The binder covers a largely helical surface of a recombinase family protein from Actinomycetes, where exposed hydrophobic side chains lie among lysines, serines and proline-containing loops. All structures and binding outcomes here come from computational prediction, not from measurement.

Target sequence: MRAFIYTRNASPSSEERDWQYEQCKTAAEEHHYEVIGTAHDNGHERSGLATLIEQLRTRDIDIVFTTDHATLGPTISALAAMVDEIHRNGAQLLTCAEPPLPASVTKMLVKFAQGHLDTPH

Starting binder sequence: SELMERLMKGMSERDRKFMREVYEDFTLEELKEVLPVVKEMVKKKNYAKARKLRRIIEYVIIVKEAEQ

The two are predicted to dock like this:
């Protein structure tokens, strides 16, 4: 299985990025997954997520690793959008420092991402 | 149901459609598992759209419990 590691800091810190990467790399090695890519965002940057999305859409990724769910986004809307993108492209999210979401929660996040709730933003 | 229509008063048509989809697609047991997780997510980052999701889940639970 082919894995992609995504890391994110609120502000630039190579120590924090490297820690996240090493946690995810260790988990991938334990599962015998091949790490085929990585990306990182600081603060409100989105170029790392854009790279992940491009790779997801080529169907080259089976597993997306993060340390925790909040790494994918600071809001439920951002998290839901990425969970939907991962799921729609035949991949699975694994969090190496946090238990997996229950299936019902994943189902709700996908529904929420696809839904048309009015938003002030 | 009459209760569901009452709870939908003041909602936009988009929000009503979403609430109906949640009612149709989720069981009471699933919603009871989801609600505490969504509540915790709302506490961490309290955006209006996240509060709407929590409220819709709460409303669908109320409707389904009334139907038991």
């Amino acid at each position: 299985m082919r894995a992609f590691i995504y890391t994110r800091n609120a502000s630039p810190s190579s120590e924090e990025r490297d820690w996240q990467y090493e946690q995810c790399k260790t988990a991938a090695e334990e599962h015998h997954y091949e790490v085929i890519g990585t990306a990182h965002d600081n603060g409100h940057e989105r170029s790392g997520l854009a790279t992940l999305i491009e790779q997801l859409r080529t169907r080259d990724i089976d597993i997306v690793f993060t340390t925790d769910h909040a790494t994918l986004g600071p809001t439920i809307s951002a998290l839901a959008a990425m969970v939907d993108e991962i799921h729609r492209n035949g991949a699975q999210l694994l969090t190496c420092a946090e238990p997996p979401l229950p299936a019902s929660v994943t189902k709700m996040l996908v529904k929420f991402a696809q839904g048309h709730l009015d938003t002030p933003h | 149901s009459e209760l569901m229509e009452r709870l939908m008063k003041g909602m936009s048509e988009r929000d009503r459609k979403f609430m109906r989809e949640v009612y149709e697609d989720f069981t009471l047991e699933e919603l009871k598992e989801v609600l505490p997780v969504v509540k915790e997510m709302v506490k961490k980052k309290n955006y209006a759209k996240a509060r709407k999701l929590r409220r819709i889940i709460e409303y669908v639970i109320i409707v389904k419990e009334a139907e038991q």

The starting design, a helical minibinder, is the first template, meaning the best design so far, from which each variant is made and against which it is judged. Residues numbered up to 68 in the text belong to the binder, and higher numbers to the target.

The first variant combines D15R, E33W and V34L. In binder helix 2, Asp15 touches target Leu117 and hydrogen-bonds to the Asp118 backbone. In helix 3, Glu33 rests on Pro102 and hydrogen-bonds to Ser104, while Val34 fits against Ser104, Val105 and Met108. The set is predicted to diminish binding greatly. No reliable complex emerges, perhaps because the larger side chains crowd a close fit.

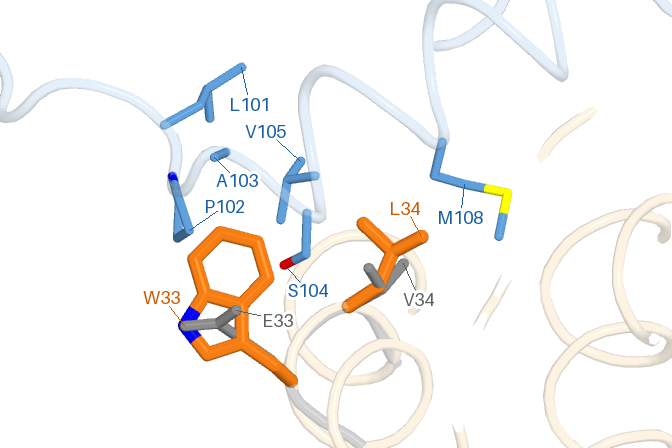
E33W and V34L are overlaid on the template's pose near target Pro102, Ser104 and Met108, with old side chains gray, new ones orange and target residues blue. Throughout, dashed lines are the polar contacts of just the one model drawn; the description keeps to bonds found in a majority of the models.

Next come K45Y and A48P. Lys45, at the end of helix 3, lies against target Pro74, and Ala48, opening helix 4, against Pro120. Predicted binding is essentially unchanged, and the template stays. Both new residues keep the same partners, and an added contact between binder Ala50 and target Ile76 brings no evident net gain.

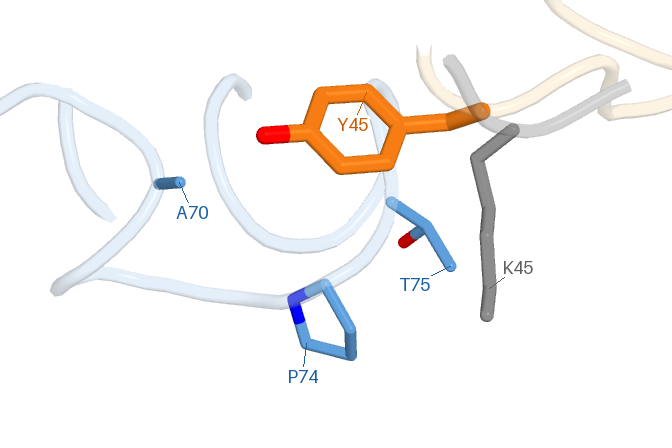
K45Y is shown beside target Ala70, Pro74 and Thr75.

F26Y is paired with E33K. Phe26, in the loop after helix 2, nestles among target Lys107, Met108 and Lys111, and Glu33 holds Ser104. This pair is predicted to diminish binding sharply, leaving no dependable pose. A hydroxyl may suit the Phe26 site poorly, and lysine cannot accept a hydrogen bond as glutamate does.

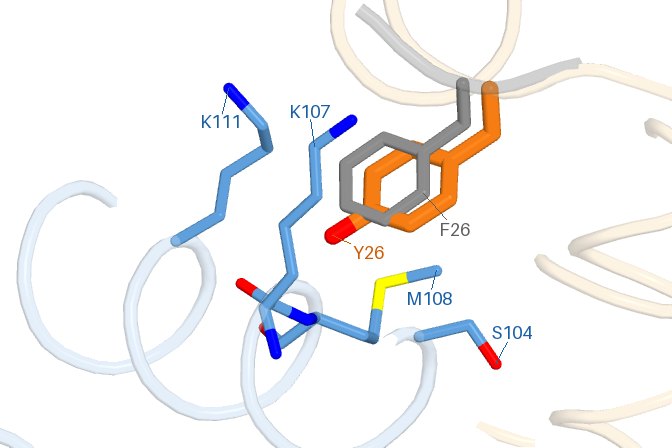
F26Y is shown among target Ser104, Lys107, Met108 and Lys111.

K45L and L53G alter the lysine on target Pro74 and a helix 4 leucine seated on Met108 and Phe112. Together they are predicted to diminish binding severely. Leu45 adds Thr75 and Ile76, but Gly53 only grazes Phe112 and Leu117. Glycine probably leaves a hydrophobic cavity and loosens its helix.

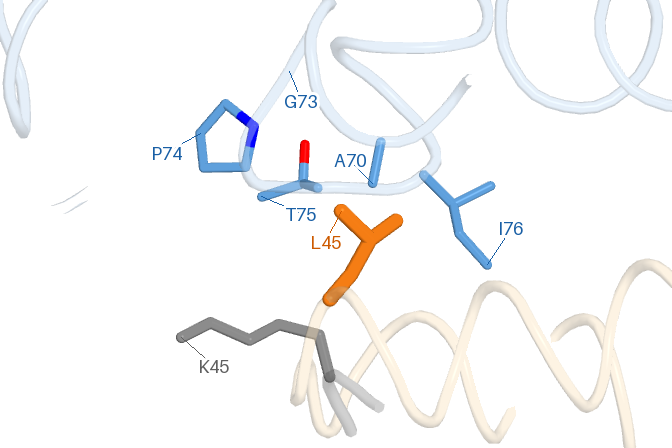
K45L appears with target Pro74, Thr75 and Ile76.

Another variant carries D15N and Y47Q. Asp15 sits near the like charge of target Asp118, and Tyr47, in the loop before helix 4, leans on Thr75. The variant is predicted to boost binding and becomes the template. Asn15 keeps the backbone hydrogen bond and settles against Asp118, while Gln47 retains Thr75 and hydrogen-bonds to Ser77. Relief of charge repulsion, the new polar contact, or both could be responsible.

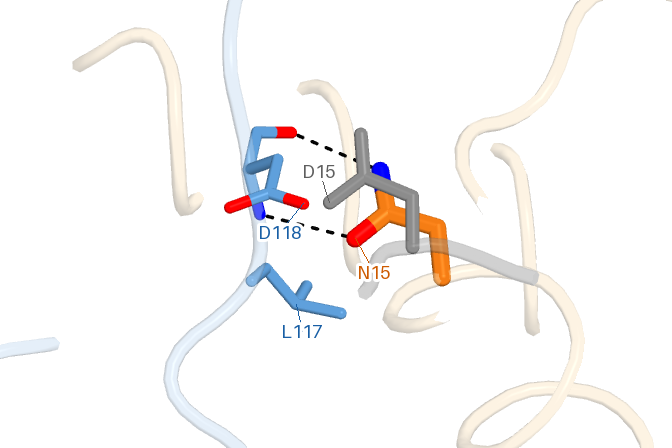
D15N is drawn next to target Leu117 and Asp118.

K44E, K45Y and K49E replace three lysines. Lys44 has no steady partner, Lys45 touches target Pro74 and Thr75, and Lys49 touches Phe112 and Thr119. The trio is predicted to boost binding, and all three substitutions join the template. Glu44 hydrogen-bonds to His69, Tyr45 spreads over Pro74, Thr75, Ile76 and Leu79, and Glu49 hydrogen-bonds to Ser77 while keeping Phe112. An aromatic ring flanked by hydrogen-bond acceptors seems to suit this patch. K45Y brings no gain alongside A48P, so any benefit from the tyrosine may depend on its neighbors.

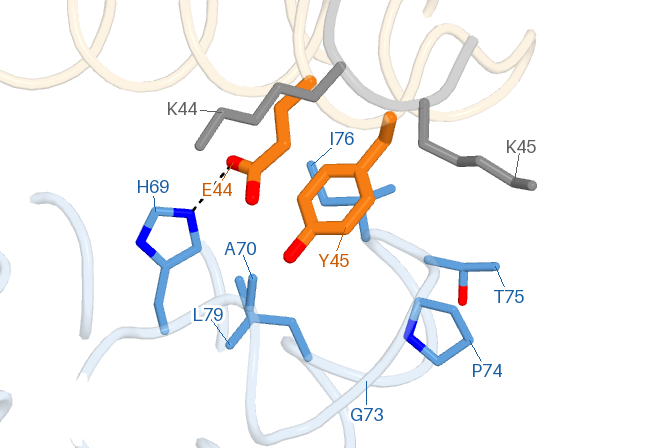
K45Y and K44E are shown with target His69, Pro74, Thr75, Ile76 and Leu79.

N15Y and E33R follow. Asn15 has no stable contact in this template, whereas Glu33 still engages target Pro102 and Ser104. The substitutions are predicted to diminish binding greatly. Tyr15 finds Leu117, Arg33 bonds to the backbone of Pro99 and Pro100, and the binder shifts, losing contacts with Lys107 and Met108. The long arginine may favor a placement that unseats helix 2.

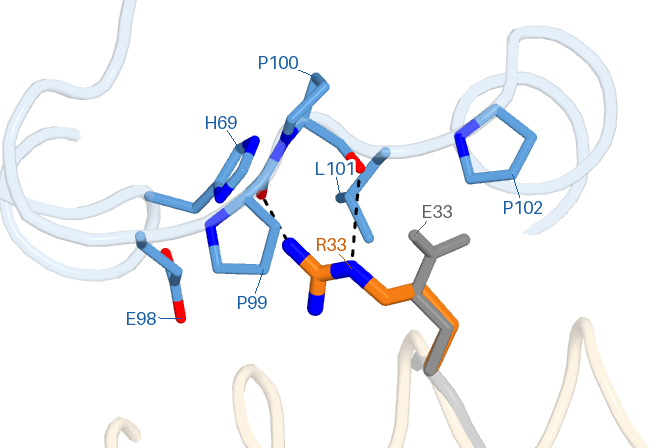
E33R is shown near target Pro99, Pro100 and Pro102, with the old binder overlaid on the new pose.

S12K, M41W and Y45S are tested together. Loop residue Ser12 has no steady partner, Met41 in helix 3 touches target His69, Ile76 and Leu79, and Tyr45 covers the Pro74 patch. The combination is predicted to diminish binding. Trp41 hydrogen-bonds to His69 and reaches Val105 and Leu109, but Lys12 only brushes Asp118, Ser45 disengages and Glu44 loses His69. The tryptophan's reach apparently does not offset these losses.

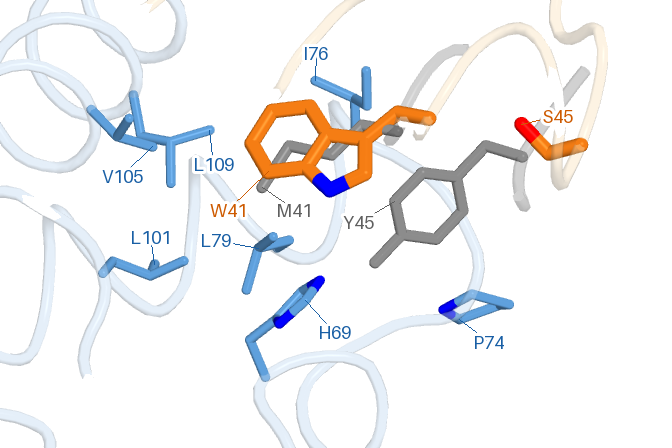
M41W and Y45S appear among target His69, Pro74, Ile76, Leu79, Val105 and Leu109.

F18Y, E21R and F26I act on helix 2 and the following loop. Phe18 lies on target Lys111 and Phe112, Glu21 skims Lys111, and Phe26 spans Lys107, Met108 and Lys111. This variant is predicted to diminish binding steeply. Tyr18 keeps its partners and Arg21 forms a salt bridge with Asp118, but Ile26 misses Lys111 and binder Val22 leaves Met108. Poorer packing around Met108 may outweigh the new charge pair.

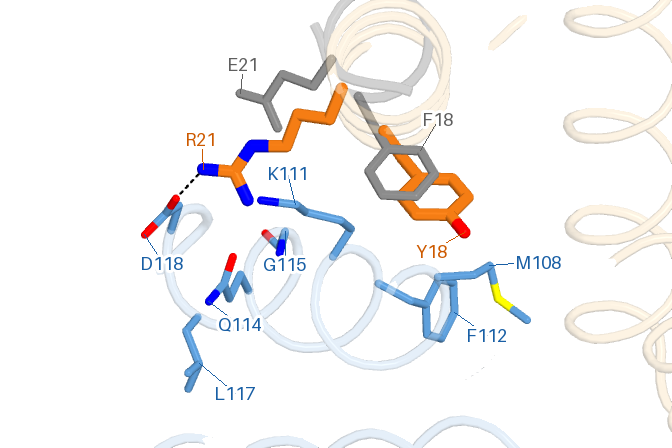
F18Y and E21R are drawn with target Lys111, Phe112, Gln114 and Asp118.

In the variant with N15S, Y45S and Q47D, the replaced residues are the unengaged Asn15, Tyr45 on the target's Pro74 patch, and Gln47, which touches Thr75 and now bonds to the Ile76 backbone. The changes are predicted to diminish binding. Ser15 stays free, Ser45 hardly reaches the target, and Asp47 keeps Thr75 without the hydrogen bond. The new side chains at 45 and 47 are probably too short.

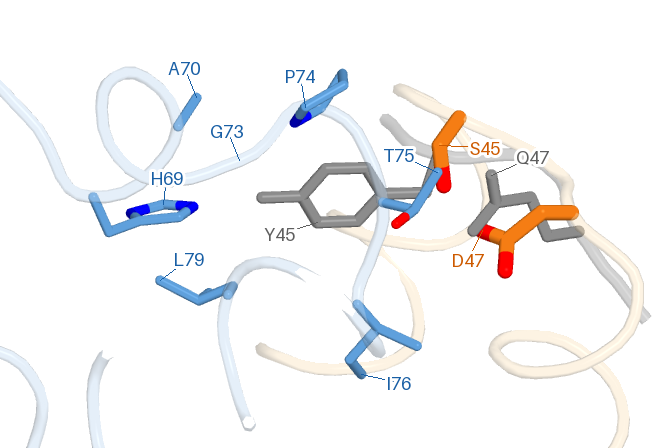
Y45S and Q47D are shown by target Pro74, Thr75, Ile76 and Leu79.

E21D, E44M and I57L fall in separate helices. Glu21 is marginally in touch with target Lys111, Glu44 bonds to His69, and Ile57 in helix 4 abuts Met108. These substitutions are predicted to diminish binding. Asp21 and Leu57 keep the same partners, while Met44 gives up His69 and merely grazes Ala70. The lost hydrogen bond is a plausible cause, though it is not tested alone.

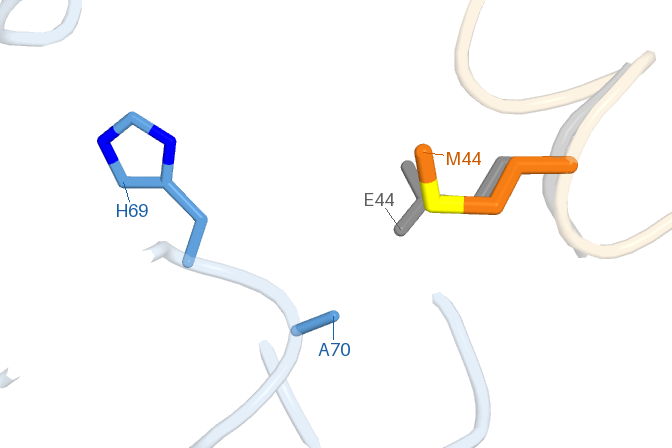
E44M appears beside target His69 and Ala70.

F18W and F26Y enlarge two binder rings, one resting on target Lys111 and Phe112, the other on Lys107, Met108 and Lys111. The pair is predicted to diminish binding strongly. Trp18 moves over to Met108 and His116, and Tyr26 keeps its partners while adding hydrogen bonds to the Lys107 and Met108 backbone. Those bonds do not rescue the variant, which suggests that plain phenylalanine fits one or both sites better.

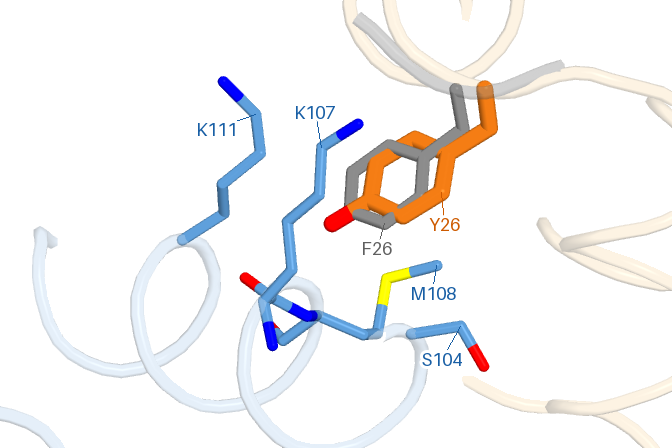
F26Y is drawn against target Lys107, Met108 and Lys111.

E30K comes with Q47S. Glu30, early in helix 3, touches target Ser104 and forms a salt bridge with Lys107, and Gln47 holds Thr75 and the Ile76 backbone. The variant is predicted to diminish binding. Lys30 retains Ser104 but cannot pair with another lysine, and Ser47 scarcely meets Ile76. Either lost polar link could account for the drop.

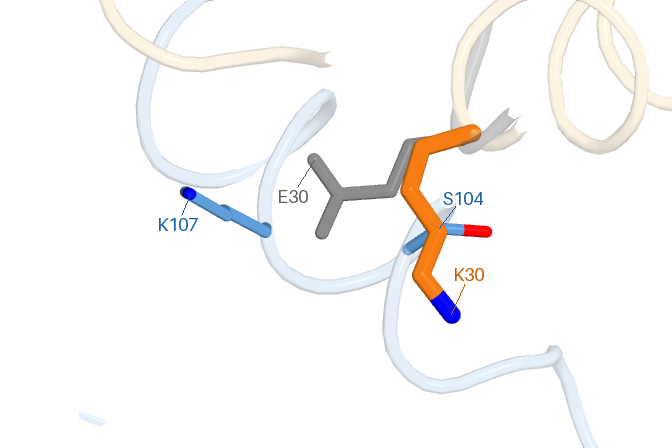
E30K is shown with target Ser104 and Lys107.

Y45D and Q47E put acids in place of the tyrosine on the target's Pro74 patch and the glutamine bonded to Ile76. They are predicted to diminish binding. Asp45 hydrogen-bonds to the Ile76 backbone but abandons Pro74 and Leu79, Glu47 only skims Thr75, and Glu44 loses His69. Charged groups are probably costly to strip of water against this largely nonpolar patch.

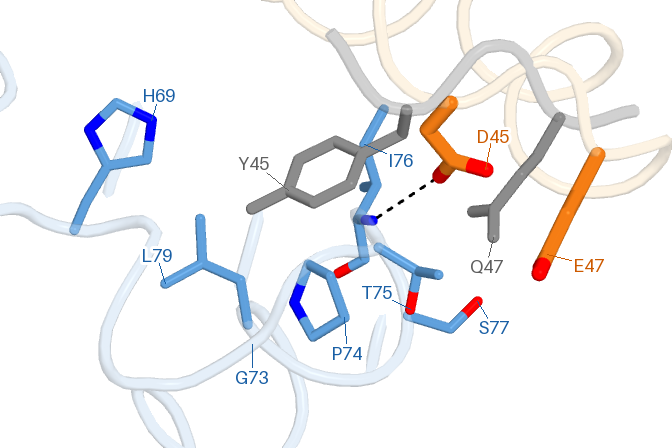
Y45D and Q47E appear near target Pro74, Thr75, Ile76 and Leu79.

L31Y and I57L both concern target Met108, which Leu31 in helix 3 touches lightly and Ile57 more fully. This pairing is predicted to diminish binding greatly. Tyr31 makes no steady contact, Leu57 still meets Met108, and binder Met41 loses His69. These small changes do not explain so large an effect, although tyrosine might disturb the binder's own core.

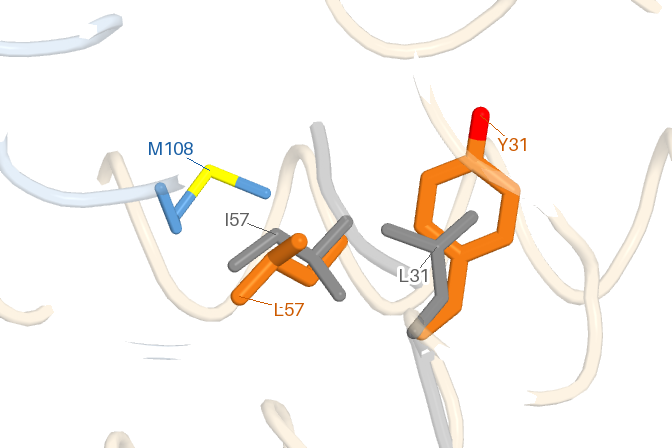
I57L and L31Y are drawn with target Met108.

R14Q, Y45S and I62K are then combined. Arg14 in helix 2 lies on target His116, Tyr45 covers the Pro74 patch, and Ile62 in helix 4 has no lasting target contact. The set is predicted to diminish binding. Gln14 bonds to the Gly115 and His116 backbone, Lys62 stays unengaged, and Ser45 keeps only Thr75. As in every variant that removes Tyr45, the contact between Glu44 and His69 suffers, hinting that the ring steadies this end of helix 3.

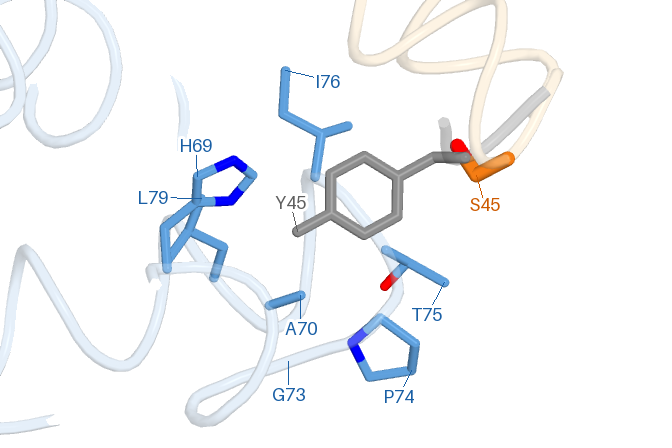
Y45S is shown alongside target His69, Pro74, Thr75, Ile76 and Leu79.

D25F, F26I and E30L surround target Lys107. Asp25 makes a backbone hydrogen bond with it and a salt bridge with Lys111, Phe26 lies against both lysines and Met108, and Glu30 pairs with its charge. The substitutions are predicted to diminish binding drastically, and no trustworthy pose results. Removing both acids and the ring likely leaves the lysines without suitable partners.

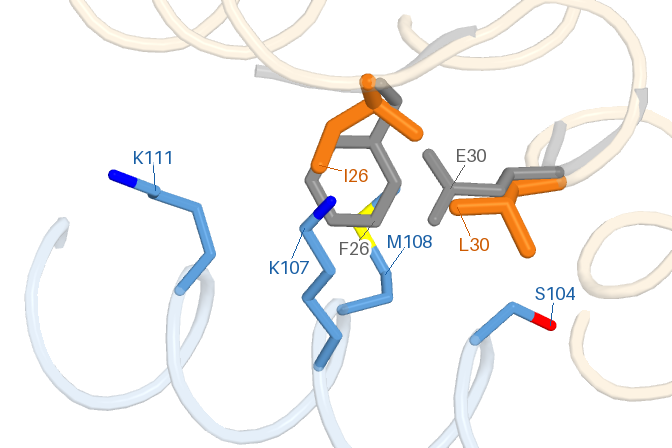
F26I and E30L are overlaid on the template's pose near target Ser104, Lys107, Met108 and Lys111.

The best design overall carries D15N, K44E, K45Y, Y47Q and K49E, which together are predicted to boost binding greatly over the start.

Final binder sequence: SELMERLMKGMSERNRKFMREVYEDFTLEELKEVLPVVKEMVKEYNQAEARKLRRIIEYVIIVKEAEQ

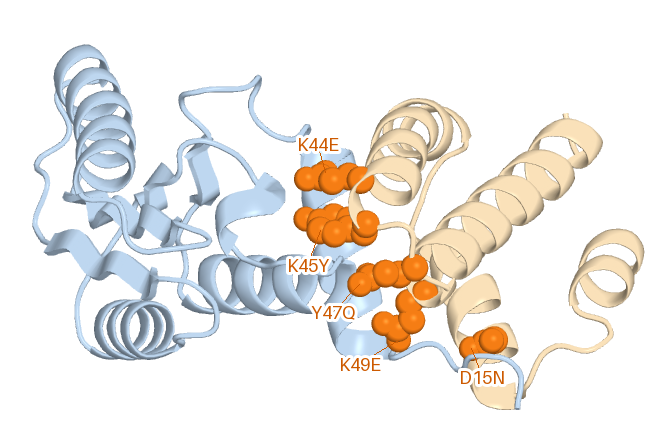
The whole final complex is shown with the target pale blue, the binder pale orange and the side chains that differ from the start as orange spheres.

The predictions favor a binder with a closely fitted hydrophobic center over target Val105, Met108 and Phe112, supplied by Phe18, Val22, Phe26, Val34, Val37, Leu53 and Ile57. Along one edge they favor acids, with Asp25 facing target Lys111, Glu30 facing Lys107 and Glu33 bonding to Ser104. On the patch from target His69 to Leu79, they favor Met41 and an aromatic ring at 45, bordered by polar side chains long enough to form hydrogen bonds: Glu44 to His69, Gln47 to the Ile76 backbone and Glu49 to Ser77. A neutral amide at binder position 15 may also help near target Asp118.

Because the substitutions come in groups, each single-position preference is an inference. With that limit, the predictions argue against replacing Phe18 or Phe26, putting basic or bulky hydrophobic residues in place of the edge acids, adding bulk at 31, hollowing out 53, or placing short or acidic side chains at 45 and 47.